Changing an Antibody Fv Against a DUF3343 Protein

The target is a DUF3343 domain-containing protein from Candidatus Stercoripulliclostridium.

Target sequence: MNYLAPFKSRSEAFRLSRALNERHIASAIVNTPRSLGVSCGLTVVFDSSRLELVKELVSQLNLVSSQGIFRK

Starting antibody: VH: QVQLQQWGAGLLKPSETLSLTCAVYGVSISGYLWYWIRQPPGKGLEWIGEIYHNGITNYNPSLKSRVTISVDTSKNQFSLKLSSVTAADTAVYYCARELPAVPGVPADAIDIWGQGTMVTVSS VL: DIQMTQSPSSLSASVGDRVTITCRASQSISNFLNWYQQKPGKAPKLLIYAVKYLQSGVPSRFSGSGSGTDFTLTISSLQPEDFATYYCQQSDNYPWTFGQGTKLEIK

Predicted starting complex, target first:
């Protein structure tokens, strides 16, 4: 798993994680790495094969605290 | 509905370890952020820390050296340990759950609170 | 740590009065500001999240406003059951911090 979706809001990170889990898609939650140069928060880690689905979920769930998507 | 029930020893001697448990009913502990907060008698609220079911924790720096929050997903419970207590740790201790995300409204508020456990550290 | 300062520390008001409680953050917290009500012997109860959104079951006489560093909780027409202590709380940065509280007494 080499893609990172940082969120300022912790509850939004968990909402994405729950949406992925409901679809039986593996993900992890970590503290946002300082190396990303974004706000303190939580980051959802997922596989590159899921990039387009994660983009769609961020939009559909209106996760407005998203700080982008980064490759590890 | 979601309910939190908490328990643990309410009277401690200095230097002992405070140990509290919070049982979660009505929802799985997995997928939510869980908190411990305390309130000294007649005083305001202090956030102790938080835990996610995979073991990620964040602690108040003022307590970090003495605090451990743990989760037991098989029992649907999470717990607080606070070592080397003094009279300054006398407080009501609350377990709590995050407010789940509302679309377009990031808040990270505290939605559900346990009933509270009064912990007194004898001097 | 982000310091949260409430004003006033206490006040007395009559049923039907408009009551305003302010909260100031030591730095910008954007809209990560929440309000809680606590009655004696009870756990706090979430009233308002993200500055202005009422939690389910909270009466519409409660409202919130503000942004950045300055925030206000308003009770438009005070009721006897509104006797409580009110806390603001920031969730912008760790550690989460609360204001010192505002004790509301009803005449």
């Amino acid at each position: 798993m080499n893609y990172l979706a940082p969120f300022k809001s912790r509850s939004e990170a968990f909402r994405l994680s729950r949406a992925l889990n409901e679809r039986h898609i593996a993900s992890a939650i970590v503290n946002t790495p300082r190396s990303l140069g974004v706000s303190c928060g939580l980051t959802v880690v997922f596989d590159s094969s899921r990039l387009e689905l994660v983009k769609e979920l961020v939009s559909q769930l209106n996760l407005v605290s998203s700080q982008g998507i980064f490759r590890k | 509905q979601v309910q939190l029930q908490q328990w643990g020893a309410g009277l401690l001697k200095p230097s002992e370890t405070l140990s509290l448990t919070c049982a979660v009913y009505g929802v799985s502990i997995s997928g939510y952020l869980w908190y411990w907060i305390r309130q000294p008698p007649g005083k305001g609220l202090e956030w102790i820390g938080e835990i996610y079911h995979n073991g990620i924790t964040n602690y108040n720096p003022s307590l970090k050296s003495r605090v451990t929050i743990s989760v037991d997903t098989s029992k649907n419970q999470f717990s607080l340990k606070l070592s080397s207590v003094t009279a300054a740790d006398t407080a009501v201790y609350y377990c709590a759950r995050e407010l789940p995300a509302v679309p377009g409204v990031p808040a990270d508020a505290i939605d559900i609170w346990g009933q509270g456990t009064m912990v007194t550290v004898s001097s | 740590d982000i310091q949260m300062t409430q004003s006033p520390s206490s006040l007395s008001a009559s049923v039907g009065d408009r009551v305003t409680i302010t909260c100031r953050a030591s730095q910008s917290i954007s809209n990560f500001l929440n309000w809680y009500q606590q009655k004696p012997g009870k756990a706090p109860k979430l009233l308002i999240y993200a500055v202005k959104y009422l939690q389910s079951g909270v009466p519409s006489r409660f409202s919130g406003s503000g942004s950045g560093t300055d925030f206000t909780l308003t009770i438009s027409s005070l009721q006897p059951e509104d006797f409580a202590t009110y806390y603001c709380q920031q969730s912008d940065n760790y550690p989460w911090t609360f204001g010192q509280g505002t004790k509301l007494e009803i005449k």

All structures and outcomes here are computed, not measured. Numbering is sequential along each chain; H: and L: mark the antibody's heavy and light chains, and unprefixed residues are the target's.

How does H:Leu33Phe/H:Ala101Gly affect the predicted favourability of binding? Result: it falls sharply. In CDR-H1, H:Leu33 lies against Arg10 and Phe14, while H:Ala101 in CDR-H3 meets Ser11 and Glu12. The candidate cannot be placed reliably. The ring may crowd the helix, or glycine may loosen the loop.

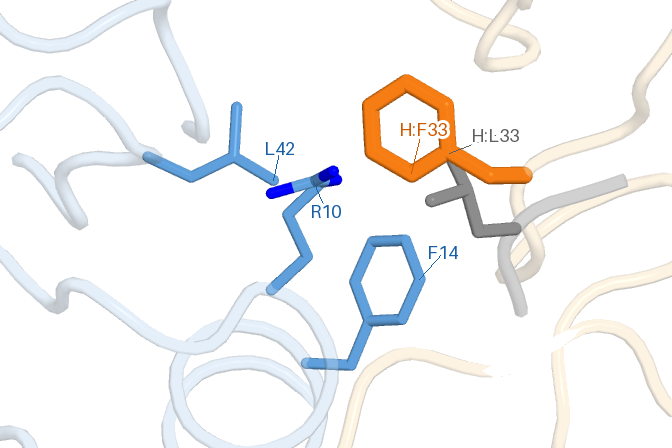
H:Leu33Phe beside Arg10, Phe14 and Leu42, with the old side chain gray, the new orange and the target blue. These views use one predicted model apiece and draw its polar contacts as dashes; the discussion ignores those that don't recur across predictions.

Does H:Asp108Ser improve predicted affinity? Result: no, it drops. This CDR-H3 aspartate forms a salt bridge with Arg10 and hydrogen-bonds to Ser9, Ser11 and the backbone of Arg10 and Ser11. Serine keeps only a bond to Arg10. H:Glu50 picks up a salt bridge, but apparently cannot replace a carboxylate capping the helix's start.

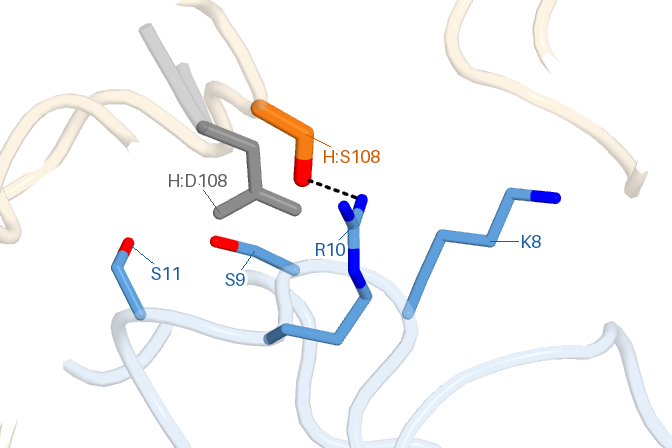
H:Asp108Ser beside Ser9, Arg10 and Ser11.

After H:Asn54Ser/L:Trp96Tyr, how well should the antibody bind? Result: probably about as well as before. In CDR-H2, serine loses asparagine's hydrogen bond to the Ile29 backbone. In CDR-L3, tyrosine preserves tryptophan's contact with Arg10 and adds a hydrogen bond. The effects may cancel, and the baseline stays.

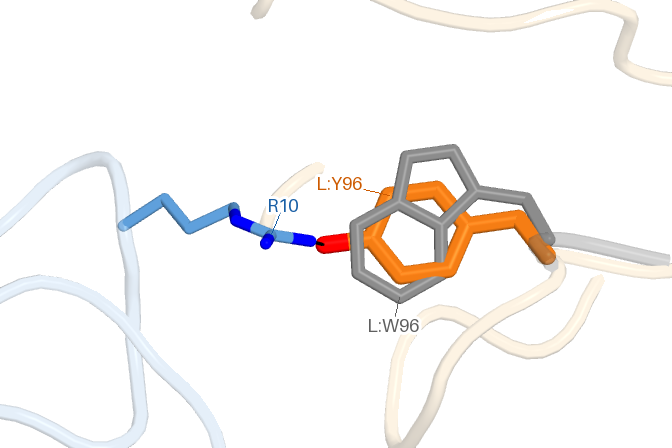
L:Trp96Tyr beside Arg10.

Is L:Trp96Lys expected to enhance or reduce affinity? Result: to reduce it. A ring resting against Arg10 gives way to a nearby positive charge, which probably repels the arginine.

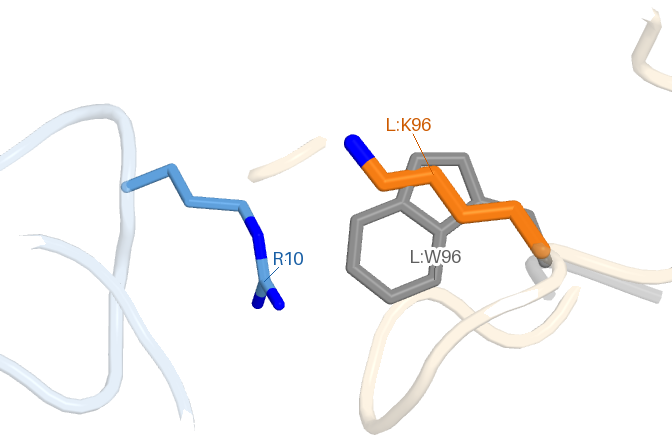
L:Trp96Lys beside Arg10.

Would you keep H:Pro103Gln/H:Pro106Lys or drop it? Result: drop it; predicted binding suffers greatly. H:Pro103 only grazes Leu61 and Asn62, while H:Pro106 rests on Val64 and Ser65. No dependable complex emerges, perhaps because these prolines hold CDR-H3 in shape.

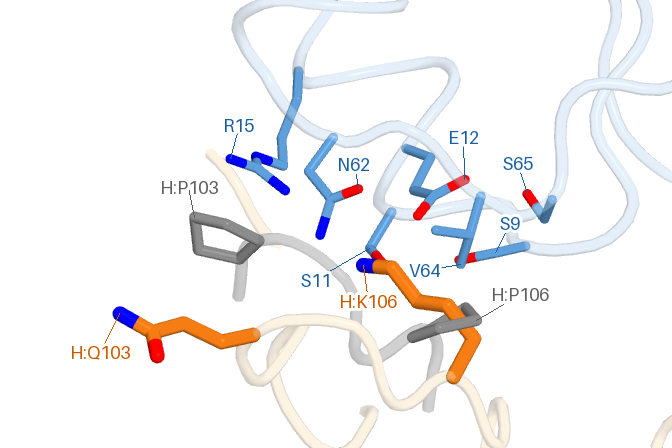
H:Pro103Gln/H:Pro106Lys with Glu12, Asn62, Val64 and Ser65.

Which way does predicted binding move with H:Glu98Leu? Result: upward, and this becomes the baseline. The CDR-H3 glutamate touches Ser11 and Phe14 without a salt bridge; leucine settles against Arg10 and Ser11. The H:Ala107 backbone gains a bond to Ser11, though H:Asp108 loses one and H:Leu33 leaves Phe14. Leucine plausibly fills the space without the cost of burying a charge.

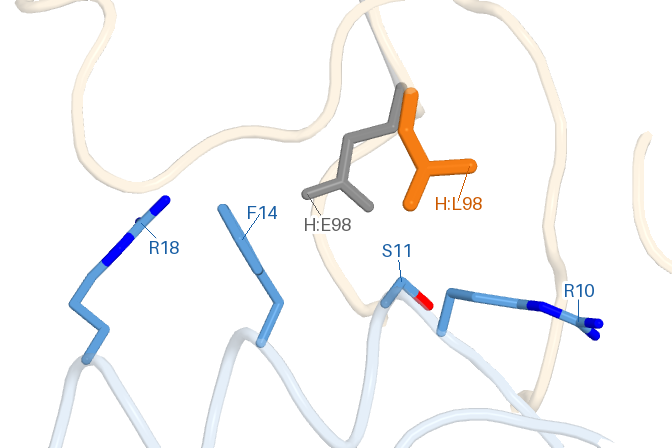
H:Glu98Leu beside Arg10, Ser11 and Phe14.

What does H:Ala101Leu/H:Ala107His do to the computed favourability of binding? Result: it goes far down. H:Ala101 sits against Ser11 and Arg15, and H:Ala107 bonds to Ser11 through its backbone. With both enlarged, the binding position becomes uncertain, suggesting little room between loop and helix.

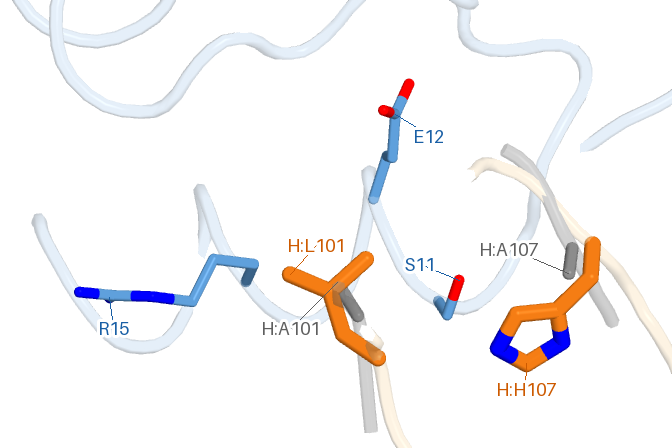
H:Ala101Leu/H:Ala107His beside Ser11, Glu12 and Arg15.

Can you tell whether H:Leu98Gly/H:Asp108Val improves modelled affinity? Result: no, it drops steeply. Glycine removes the side chain touching Arg10 and Ser11, and valine cannot make aspartate's polar bonds. Either loss could explain why no convincing complex forms.

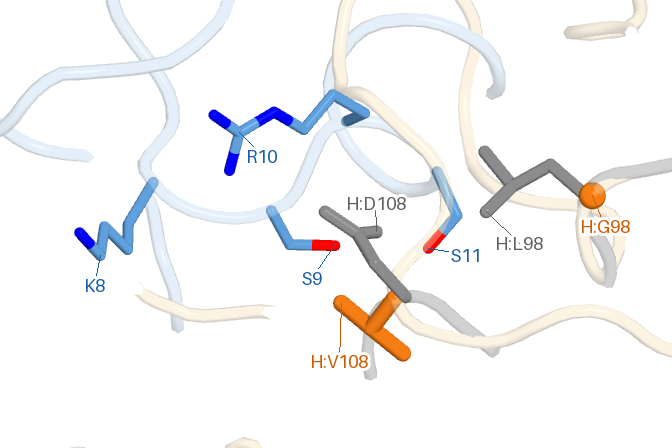
H:Leu98Gly/H:Asp108Val laid onto the baseline's pose, near Ser9, Arg10 and Ser11.

With H:Leu33Tyr, how well is the antibody expected to bind? Result: probably far less well. Leucine nestles against Arg10, whereas the tyrosine candidate finds no trustworthy placement. This change stands alone and echoes the phenylalanine candidate, so an aromatic ring seems too bulky here.

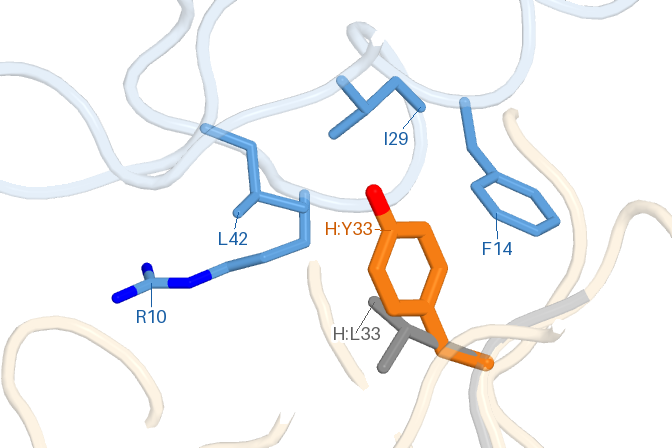
H:Leu33Tyr laid onto the baseline's pose, near Arg10, Phe14 and Leu42.

Should H:Asn58Asp be affinity-enhancing or affinity-reducing? Result: it is expected to be neither, and the baseline stays. This CDR-H2 position trades a hydrogen bond to Asn31 for a salt bridge with Arg10. Meanwhile H:Asp108 loses its own bridge and regains its Ser11 bond. Arg10 seems simply to change partners.

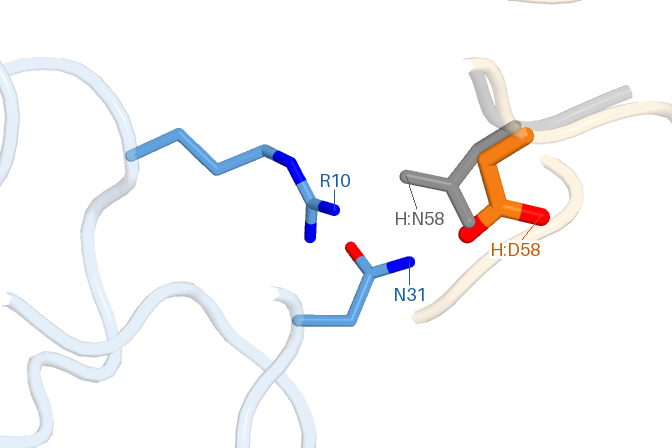
H:Asn58Asp beside Arg10 and Asn31.

Is H:Leu33Tyr/H:Tyr52Arg one to keep or drop? Result: drop it; computed binding is much weaker. Besides replacing the leucine at Arg10, it puts a charge where H:Tyr52 of CDR-H2 covers hydrophobic Phe14 and Ile29. The complex is unresolved, but H:Leu33Tyr does that alone, so arginine's effect is unknown.

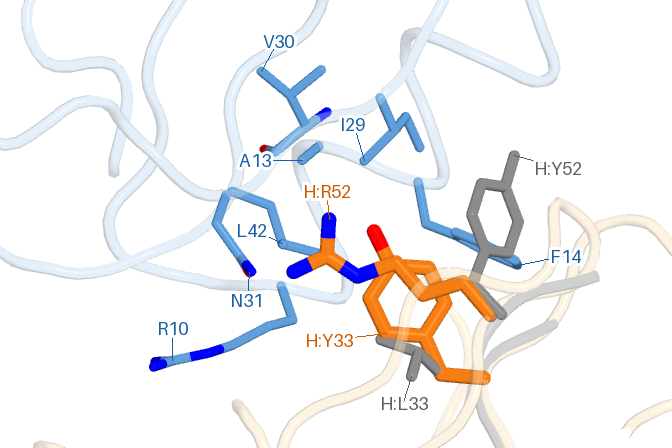
H:Leu33Tyr/H:Tyr52Arg laid onto the baseline's pose, near Arg10, Phe14 and Ile29.

In which direction does modelled binding move with H:Tyr32Gln/L:Tyr94Leu? Result: strongly upward, giving a new baseline. H:Tyr32 only brushes Phe14 and Arg18, and glutamine only Phe14. In CDR-L3, leucine stays against Arg10 but gives up tyrosine's hydrogen bond to it and contact with Cys40. H:Leu33 returns to Phe14, H:Glu50 closes on Arg10, and H:Asp108 exchanges its salt bridge for a bond to Ser11. The interface may settle more snugly, but these contacts explain neither the size of the gain nor which change supplies it.

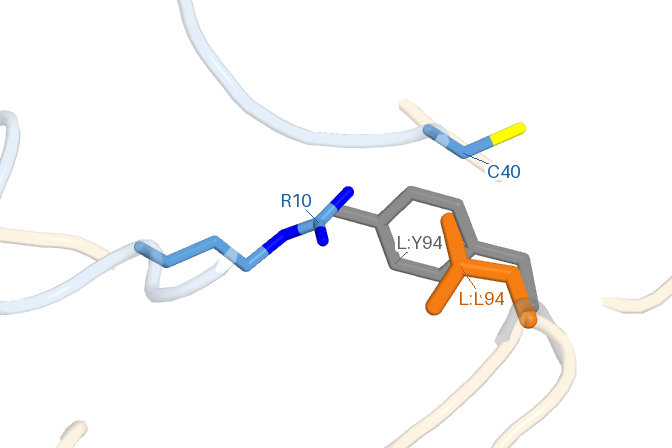
L:Tyr94Leu beside Arg10 and Cys40.

How is the predicted favourability of binding affected by H:Gly31Leu/H:Tyr52Leu? Result: it goes up, and both changes join the baseline. H:Gly31 in CDR-H1 now hardly reaches Phe14; leucine there lies along Arg18 and Asn21 and bonds to Arg18 through its backbone. H:Leu52 retains tyrosine's contacts with Phe14 and Ile29 and adds Leu42. Both plausibly extend the packing, though their shares cannot be separated.

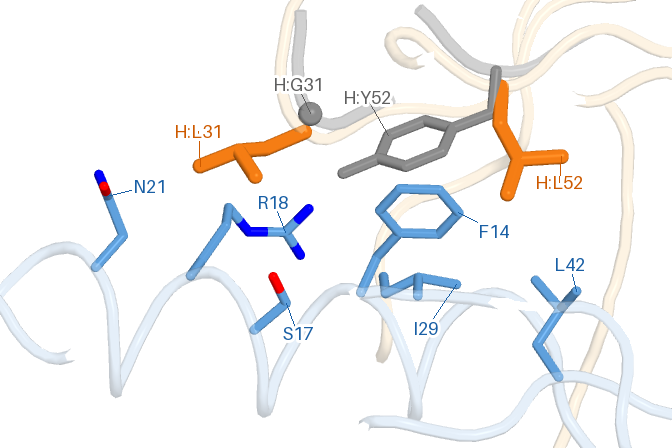
H:Gly31Leu/H:Tyr52Leu with Phe14, Arg18, Asn21, Ile29 and Leu42.

Does H:Leu98Val raise computed affinity? Result: no, it falls a long way. Valine loses leucine's hold on Arg10 and Ser11, and the bond from H:Ala107 to Ser11 disappears. Being hydrophobic is apparently insufficient: the side chain also needs reach.

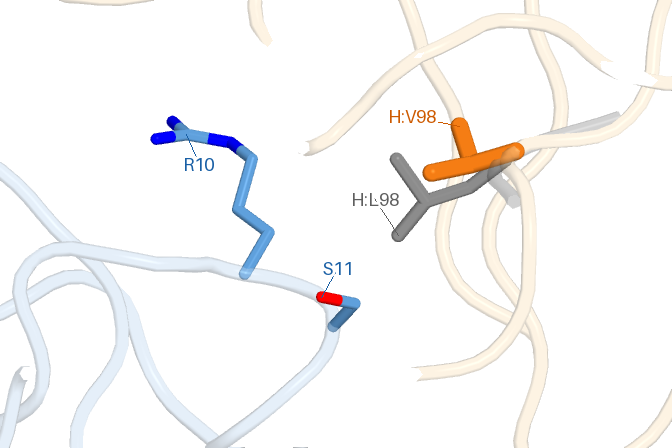
H:Leu98Val beside Arg10 and Ser11.

After H:Gln32Tyr/H:Asp108Glu, how well should the antibody bind? Result: probably much less well. The restored tyrosine, like glutamine, just skims Phe14 and Arg18. Glutamate makes a salt bridge with Arg10 but loses aspartate's bonds to Ser9 and Ser11, and H:Leu31 slips off Arg18 and Asn21. The longer acid may displace the interface, although undoing H:Tyr32Gln could also contribute.

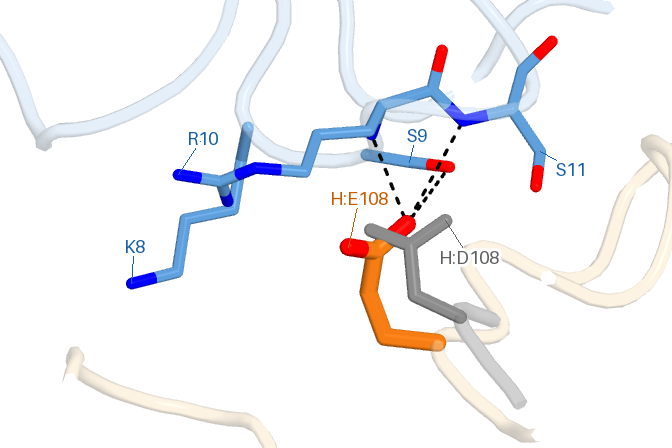
H:Asp108Glu beside Ser9, Arg10 and Ser11.

Is H:Leu31Asp/H:His53Ile expected to enhance or reduce affinity? Result: to reduce it greatly. Aspartate forfeits leucine's contacts with Arg18 and Asn21 and forms no salt bridge in return. In CDR-H2, histidine's faint touch on Phe14 gives way to no lasting contact. Lost packing is a likely cause, though neither change is tested alone.

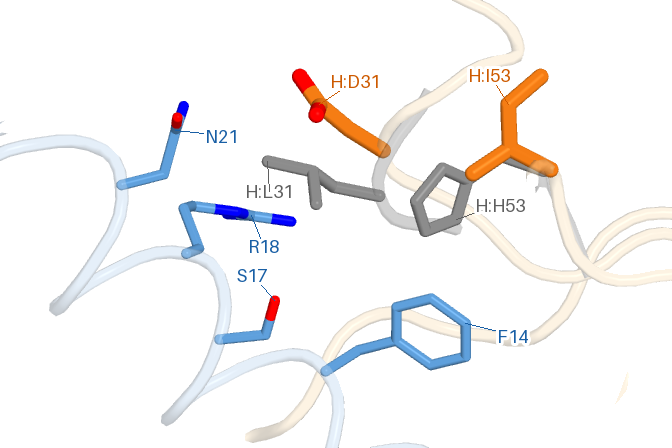
H:Leu31Asp/H:His53Ile with Phe14, Arg18 and Asn21.

Would you keep or drop H:Asn58Thr/L:Phe32Glu? Result: drop it; predicted binding suffers badly. Threonine loses the hydrogen bond to Asn31. In CDR-L1, phenylalanine lies against Lys8 and Ser9, whereas glutamate scarcely meets Lys8 despite their opposite charges. Contacts with Leu42, Ser11 and Arg10 also lapse elsewhere, suggesting a wider loosening.

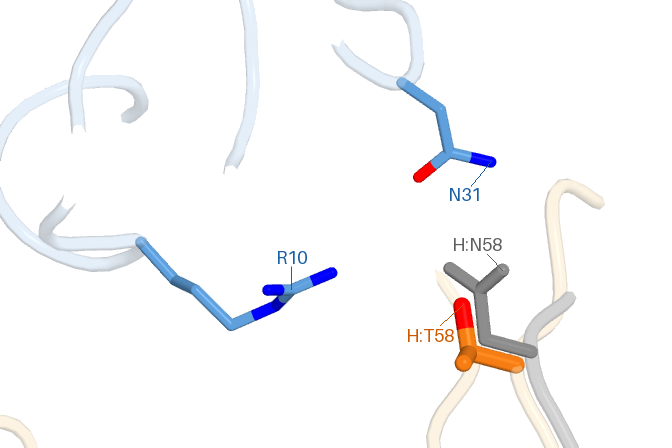
H:Asn58Thr beside Arg10 and Asn31.

The best design carries H:Gly31Leu/H:Tyr32Gln/H:Tyr52Leu/H:Glu98Leu/L:Tyr94Leu. It is predicted to bind far better than the starting antibody, with a confidently modelled interface.

Final antibody: VH: QVQLQQWGAGLLKPSETLSLTCAVYGVSISLQLWYWIRQPPGKGLEWIGEILHNGITNYNPSLKSRVTISVDTSKNQFSLKLSSVTAADTAVYYCARLLPAVPGVPADAIDIWGQGTMVTVSS VL: DIQMTQSPSSLSASVGDRVTITCRASQSISNFLNWYQQKPGKAPKLLIYAVKYLQSGVPSRFSGSGSGTDFTLTISSLQPEDFATYYCQQSDNLPWTFGQGTKLEIK

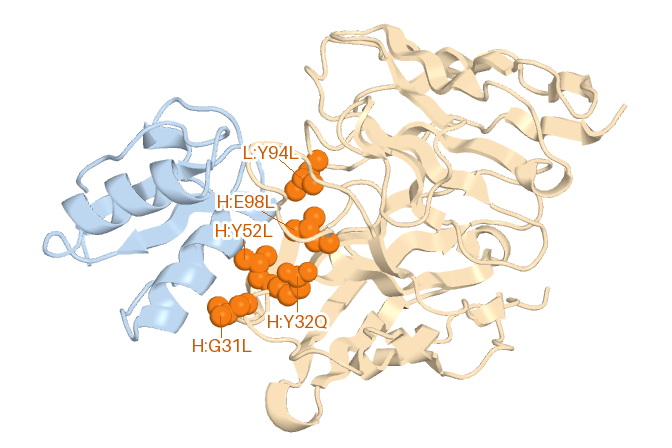
The final complex, with the target pale blue, the antibody pale orange and the changed side chains as orange spheres.

So what does this target want? The predictions favor a close fit around Ser9, Arg10 and Ser11. H:Asp108 supplies a short carboxylate for hydrogen bonds, H:Glu50 pairs with Arg10, and H:Leu33, H:Leu98 and L:Leu94 enclose that arginine. Further out, they favor H:Leu52 over Phe14, Ile29 and Leu42, H:Leu31 along Arg18 and Asn21, and L:Phe32 at Lys8, with H:Gln32 at the rim, though these were judged only in paired changes. The same caution applies to keeping the CDR-H3 alanines and prolines.

The predictions argue against aromatic rings in place of H:Leu33, shorter side chains in place of H:Leu98, substitutes for H:Asp108, and a lysine beside Arg10. Acids placed near the target's basic residues bring no automatic gain, so shape and reach appear to matter as much as charge.